Substitutions in a minibinder designed against rubrerythrin

The target was rubrerythrin from Acidobacteriaceae, possibly a single domain of the protein: MNEQTIKNLSTAMHGEAFAYAKYLLFAEHARQNGNTKVADLFESTAKTERFEHFSEEAQLAGLVGSDSDNLKDAIEGESYETETMYREFAQQAKQAGDLEAAKRFEEIRLDEAKHRDAFNAVLNELKK

The starting design was a minibinder of 93 residues: QSLYEMVLGFGLGDDPSALVLILTLARRVVNQLLDRPPTLGDAEKARQVYERMKEIYEHYRRRVDPDDQFFKRATAYFKRLEELYLEVKRRAQ

Computed backbone of the complex, before any changes:
Amino acid sequence: MNEQTIKNLSTAMHGEAFAYAKYLLFAEHARQNGNTKVADLFESTAKTERFEHFSEEAQLAGLVGSDSDNLKDAIEGESYETETMYREFAQQAKQAGDLEAAKRFEEIRLDEAKHRDAFNAVLNELKK
Amino acid sequence: QSLYEMVLGFGLGDDPSALVLILTLARRVVNQLLDRPPTLGDAEKARQVYERMKEIYEHYRRRVDPDDQFFKRATAYFKRLEELYLEVKRRAQ
């Protein structure tokens, strides 16, 4: 595959993933407001972004491997998020006086550690 | 075209936006070599993947803000790739 195409797939997948999550939040808000038509549109659009666009792009990019491949990738990503990224985010937010964000980053950091440990446990069961 | 051949074929450019994906695919190639006892041929494949990714990584390291969060993730993934390569090399002996 041409290098620019793989770069464009990466950009597209990141946009699709963010739009998916964002539109689900918009749908939740619209339902709470009783705007069912708006909520349904955001939800159906989010499903297209996730289950058509992102899935097709991910297949082209070779994103999904074996269960073992995917577990190892997830463990390494969660490890970075736990050990480095969210720790730095919490520290930077605390230093800036953004104490609610700092607390939330630390809570997420601990959740990512639990995800890492759960993925690793399942990977070890799969290797038997 | 194998994933190994695809990973070796990645080039240099001005836009690091795919670097995390490229390093994810590279780590998969080397991780798969550890799914069974690696041969000396596997160690050579892991070395070639590592050296190509090192060249790509160093190219961007010289050109991007070291505090960019996307690049920090790429740095961690590159360091993990190095660890995986050294493990293949060690076990192939």

The modelled site lay across several target helices and a connecting loop. Binder helix 2 faced that loop and the largely acidic stretch around target Asp69, Asp73 and Glu76, with its first residues beside target Lys7 and Ser10. Binder helix 4 lay along the target from Glu76 to Phe89. All structures and effects on binding were computed, not measured. Each variant was made from, and compared with, the parent sequence, meaning the best design up to that point.

The first variant, L84A, shortened a leucine in binder helix 4 that only grazed target Glu76. It was predicted to bind worse and was set aside. The model could not place this variant on the target with confidence, so no new contacts could be read. Leu84 may have helped support the binder's own fold, since its slight contact with the target hardly explained the result.

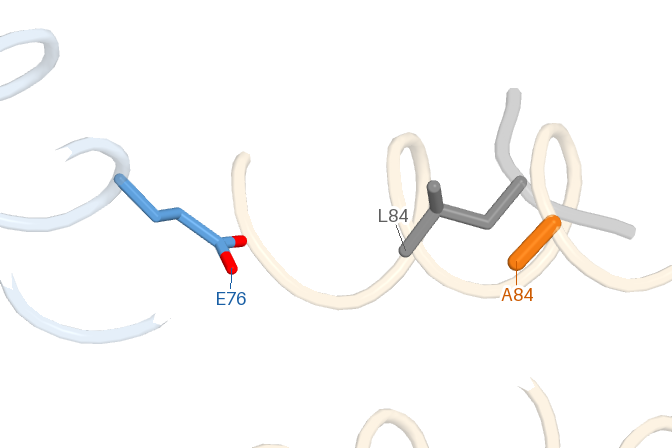
L84A is shown beside target Glu76, with the old side chain in gray, the new one in orange and the target in blue. The close-ups each come from a single predicted structure, whose polar contacts are dashed; the text counts only contacts that most of the models share.

S17Y put a large aromatic residue in binder helix 2, where serine had made a backbone hydrogen bond with target Ser10. The calculation disfavored it, and the parent sequence stood. No reliable arrangement of the complex emerged. One plausible reading is that the chains approached too closely here to leave room for a tyrosine ring.

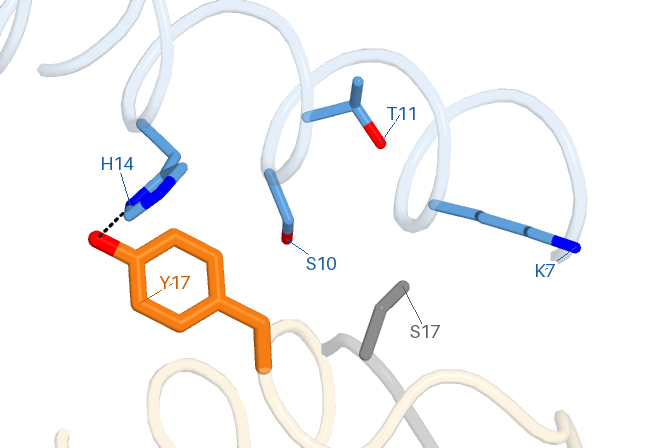
S17Y is shown with target Lys7, Ser10, Thr11 and His14.

R27L replaced an arginine in binder helix 2 that formed salt bridges with target Asp73 and Glu76. Predicted binding was about the same, and the substitution was not adopted. Leu27 made no steady contact with the target, and binder Tyr77 no longer rested on target Gly77. The salt bridges may have brought little net benefit in this parent, as can happen when charged groups give up contact with water in order to pair.

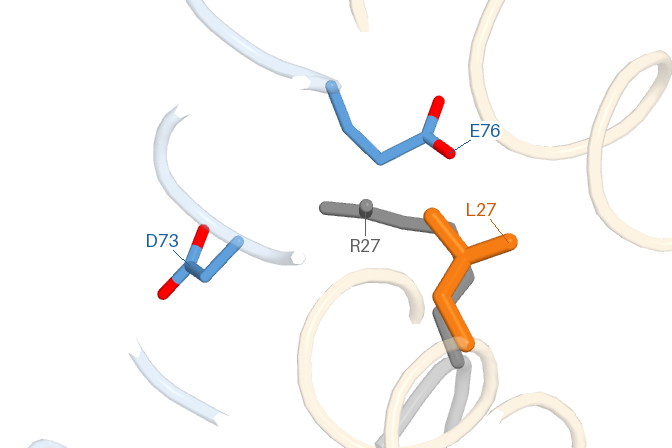
R27L is shown with target Asp73 and Glu76.

R28Q changed the neighboring arginine, which hydrogen-bonded to the backbone of target Gly62 and Leu63 and lay against target Asp69. This variant underperformed in silico and was dropped. Its position on the target was too uncertain for contacts to be assigned. Glutamine is shorter than arginine and uncharged, so it was probably less able to reach and hold the backbone carbonyls of the target loop.

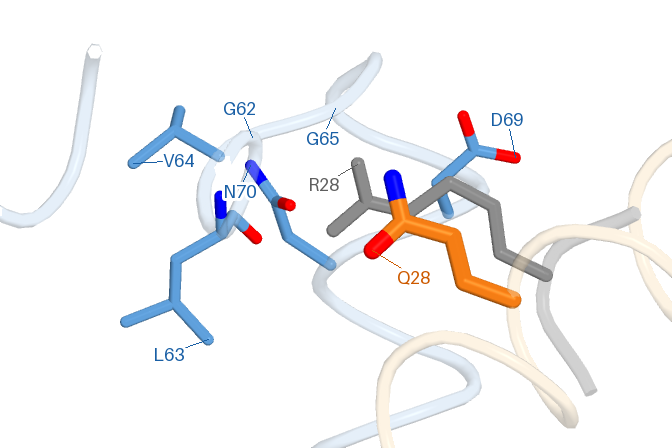
R28Q is shown with the target loop from Gly62 to Gly65, along with target Asp69 and Asn70.

D15E+R27L+Y60E again removed the arginine that paired with target Asp73 and Glu76. It also changed binder Asp15, in a loop, and Tyr60, in helix 3, both of which brushed target Lys7. The combination came out roughly level with the parent sequence, which was retained. Glu15 settled against target Lys7, Leu27 only skimmed target Glu76, and Glu60 had no lasting contact. Binder Tyr77 again left target Gly77. The two glutamates may each have mattered little, or their effects may have cancelled.

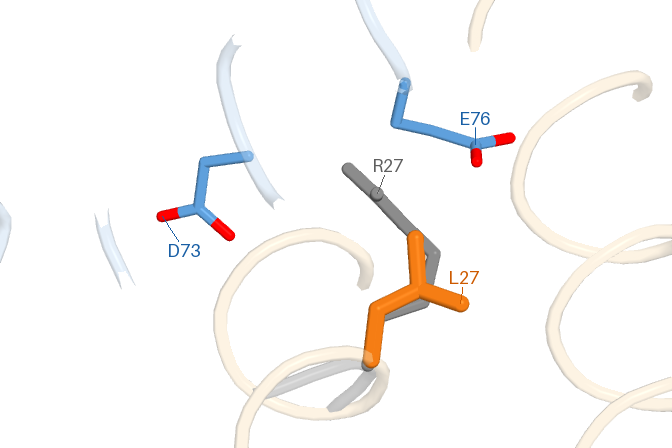
R27L, from the combined variant, is shown with target Asp73 and Glu76.

A76M lengthened an alanine in binder helix 4 that sat against target Tyr80. The calculation showed no clear preference, and alanine stayed. Met76 reached target Ser79 as well as Tyr80, while binder Gln69 gained hydrogen bonds to target Tyr80 and Glu88. There seemed to be room for a larger side chain, but the added contacts did not amount to a predicted gain.

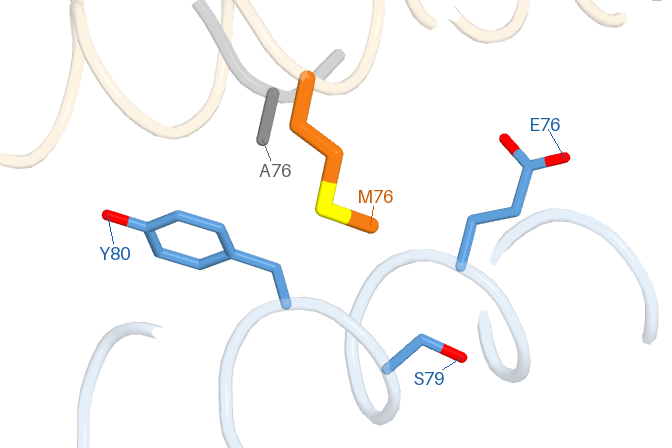
A76M is shown with target Glu76, Ser79 and Tyr80.

L12Y altered a binder loop residue that made only glancing contact with target Glu3. Predicted binding was essentially unchanged, so the variant was not carried forward. Tyr12 made a backbone hydrogen bond with Glu3. Such a bond may simply have replaced one to water, leaving little advantage.

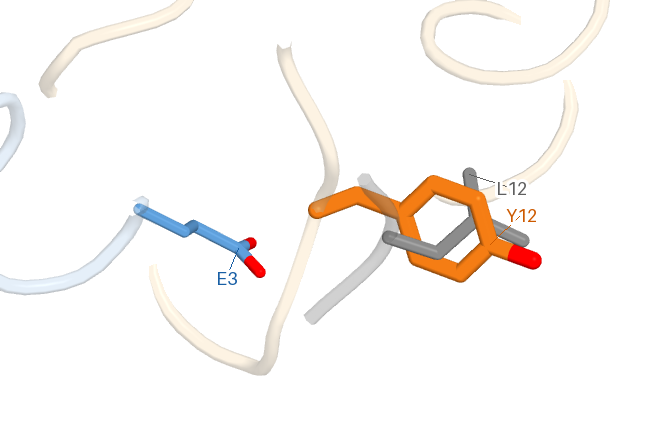
L12Y is shown with target Glu3.

Y77M exchanged the tyrosine in binder helix 4 that rested on target Gly77 for a flexible methionine. It performed about as well as the parent sequence in silico and was not kept. Met77 had no steady target contact, and binder Arg80 lost its packing against target Glu76. The tyrosine's contact appeared dispensable, in agreement with the variants containing R27L, which had also lost it.

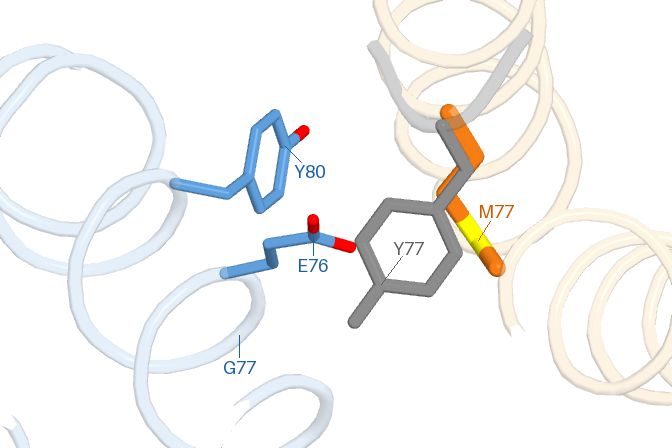
Y77M is shown with target Glu76, Gly77 and Tyr80.

A18T modestly enlarged an alanine near the start of binder helix 2 that touched target Lys7. The variant was predicted to bind better and became the parent sequence. Thr18 lay against both Ile6 and Lys7 of the target. Its short, branched side chain probably fitted the nonpolar surface of the isoleucine and the lysine's carbon chain more fully than alanine had.

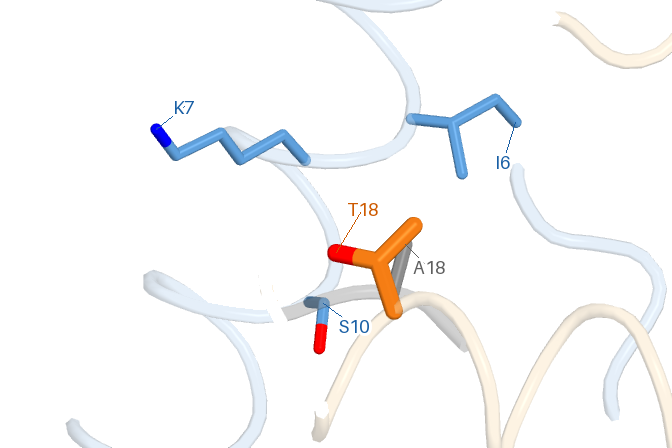
A18T is shown with target Ile6, Lys7 and Ser10.

M6R replaced a methionine in binder helix 1 that only just reached target Ala61. The result was a predicted gain, and M6R joined A18T in the parent sequence. Arg6 hydrogen-bonded to the backbone of target Leu60 and Ala61, although binder Thr18 lost its contact with target Ile6. Leu60 and Ala61 lay at the end of a target helix, where carbonyl oxygens tend to lack helical partners. A long, positively charged hydrogen-bond donor likely suited that setting.

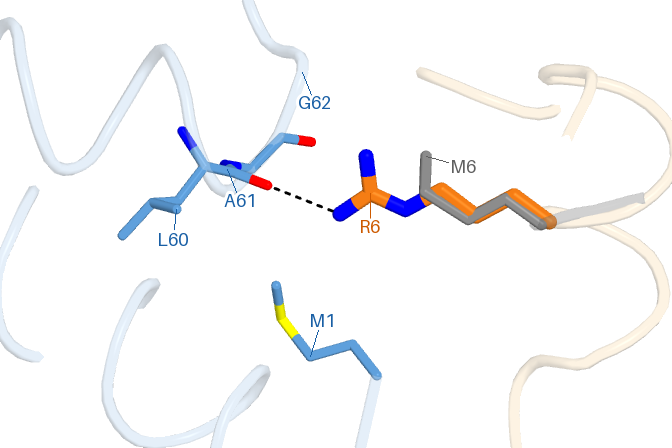
M6R is shown with target Met1, Leu60, Ala61 and Gly62.

Q32R changed a glutamine in binder helix 2 that both touched and hydrogen-bonded to target Asp69. It was favored by the calculation and carried forward. Arg32 formed a salt bridge with Asp69, and binder Thr18 regained its contact with target Ile6. The benefit plausibly came from giving the aspartate an oppositely charged partner, particularly as the binder's own Asp35 had sat close to it in the starting model.

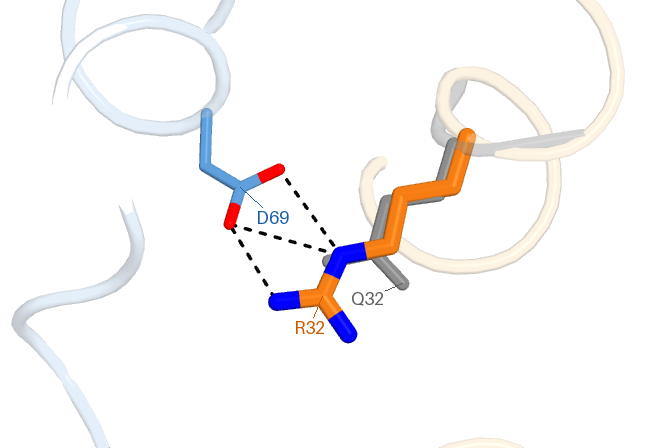
Q32R is shown with target Asp69.

D14Y placed a tyrosine in the binder loop, where aspartate had formed a salt bridge with target Lys7. This variant was predicted to bind far worse and was discarded. Tyr14 lay against target Glu3 and Ile6, and binder Gly13 gained a backbone hydrogen bond with Glu3, but the salt bridge was gone. The lost charge, a rearrangement of the loop around the bulky ring, or both may have outweighed the new contacts.

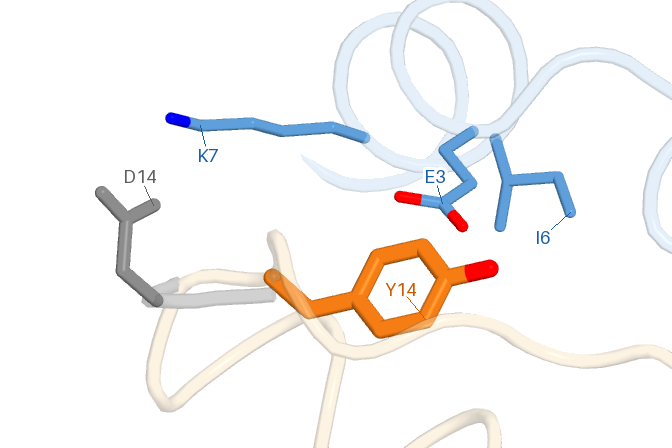
D14Y is shown with target Glu3, Ile6 and Lys7.

R27K substituted another positive residue for the binder arginine that bridged target Asp73 and Glu76. It brought a predicted loss, so arginine remained. Lys27 lay against Glu76 and paired with it, but did not pair with Asp73. Binder Arg73 also lost its packing against target Glu81, as did binder Tyr77 against target Gly77. Because leucine had been tolerated without either salt bridge, the missing bridge was an incomplete explanation. Lysine may have disturbed the seating of helix 4, or this later parent may have depended more on arginine.

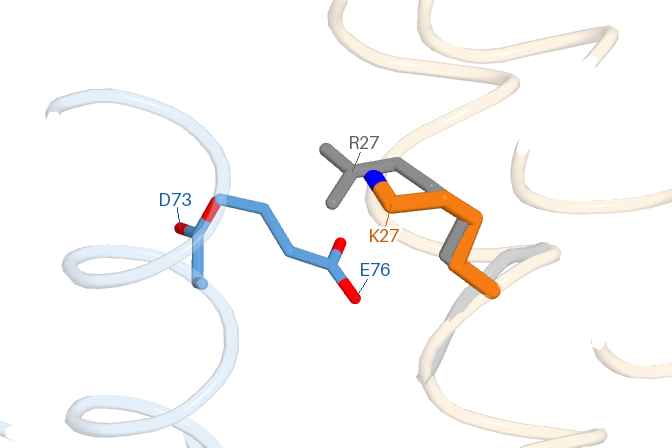
R27K is shown with target Asp73 and Glu76.

Y4F+I22K+E83Q changed residues in binder helices 1, 2 and 4, respectively, none of which had steady contact with the target. The variant outperformed the parent sequence in silico, and all three substitutions were kept. Lys22 formed a salt bridge with target Glu3, while Phe4 and Gln83 still made no lasting contact. Binder Leu21 came to rest on target Ala61, and binder Asp14 lost its salt bridge with target Lys7.

The new charge pair was a possible contributor, as was making the binder more positive opposite an acidic site, but no substitution was tested alone. The loss of the Asp14 bridge in a favored variant also suggested that the earlier D14Y result involved more than that bridge.

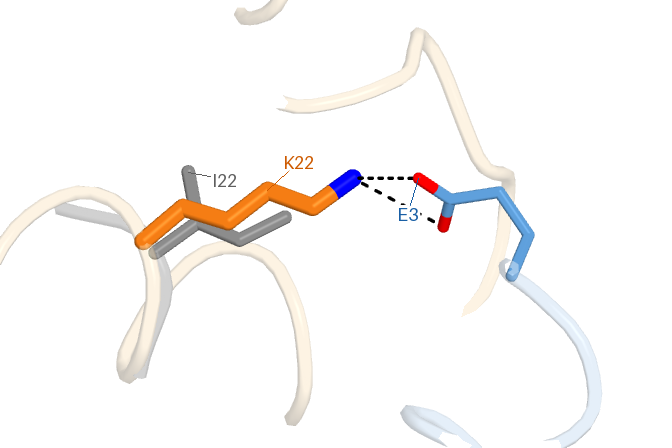
I22K, from the combined variant, is shown with target Glu3.

F70L replaced a phenylalanine in binder helix 4 that lay against target His14. The calculation disfavored the substitution, and it was not retained. Leu70 made no steady target contact. Binder Leu21 also slipped off target Ala61, and binder Asn31 lost a backbone hydrogen bond with target Lys72. The aromatic ring probably offered the histidine a reach and a flat face that leucine lacked, and may have helped position the rest of the binder.

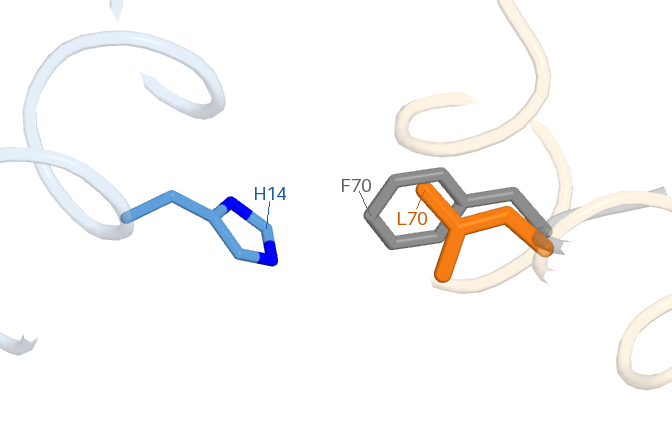
F70L is shown with target His14.

R27Y put an aromatic side chain in place of the binder arginine paired with target Asp73 and Glu76. The predicted loss was large, and the parent sequence stood. Tyr27 touched and hydrogen-bonded to Glu76 but could form no salt bridge. Binder Asn31 lost its hydrogen bonds with target Lys72 and Glu76, and binder Arg73 lost its packing against target Glu81. Given the earlier tolerance of leucine, the ring may have done its harm by displacing neighboring interactions, although the different parents limited that comparison.

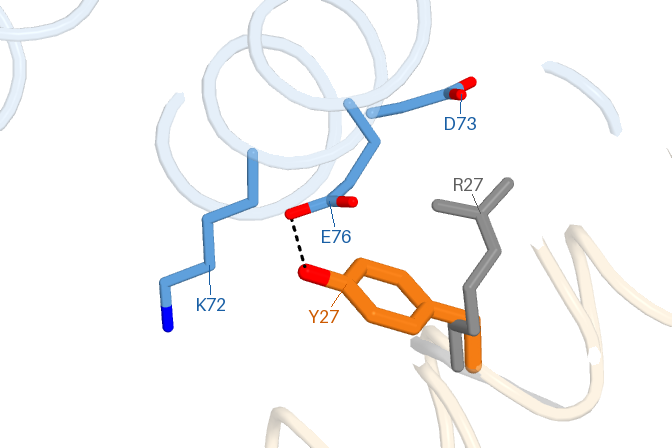
R27Y is shown with target Lys72, Asp73 and Glu76.

The best design overall carried Y4F+M6R+A18T+I22K+Q32R+E83Q. It was predicted to bind far better than the starting design, and its interface was modelled with confidence.

Its sequence was: QSLFERVLGFGLGDDPSTLVLKLTLARRVVNRLLDRPPTLGDAEKARQVYERMKEIYEHYRRRVDPDDQFFKRATAYFKRLEQLYLEVKRRAQ

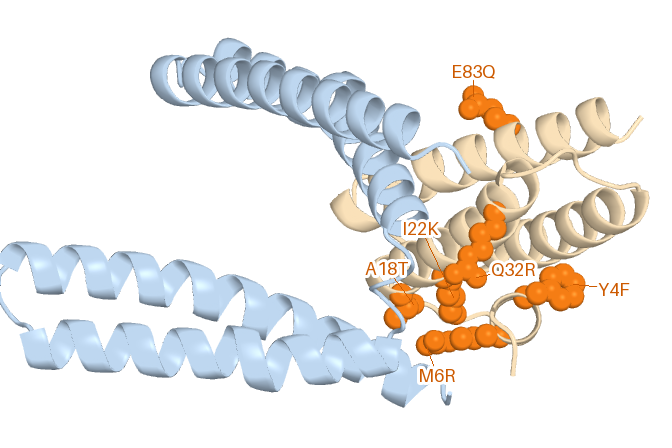
The final complex is shown with the target in pale blue, the binder in pale orange and the side chains that differ from the start as orange spheres.

Taken together, the predictions favored a binder that brought long, positive side chains to this target's acidic groups and backbone carbonyls. They preferred arginine at binder position 6 for the backbone of target Leu60 and Ala61, at 28 for that of target Gly62 and Leu63, and at 32 for target Asp69. Nothing tried surpassed arginine at binder position 27, opposite target Asp73 and Glu76. Lysine at binder position 22, facing target Glu3, was favored as part of a combination. Binder Asp35, Lys72, Arg73 and Arg80 supplied further modelled salt bridges, but were never varied.

For packing, the predictions favored a small serine at binder position 17, threonine at 18 against target Ile6 and Lys7, phenylalanine at 70 against target His14, and leucine over alanine at 84. They were largely indifferent to the substitutions tried at binder positions 12, 76 and 77. They argued against tyrosine at binder positions 14, 17 and 27, against treating lysine as interchangeable with Arg27, and against shortening Arg28 or Phe70.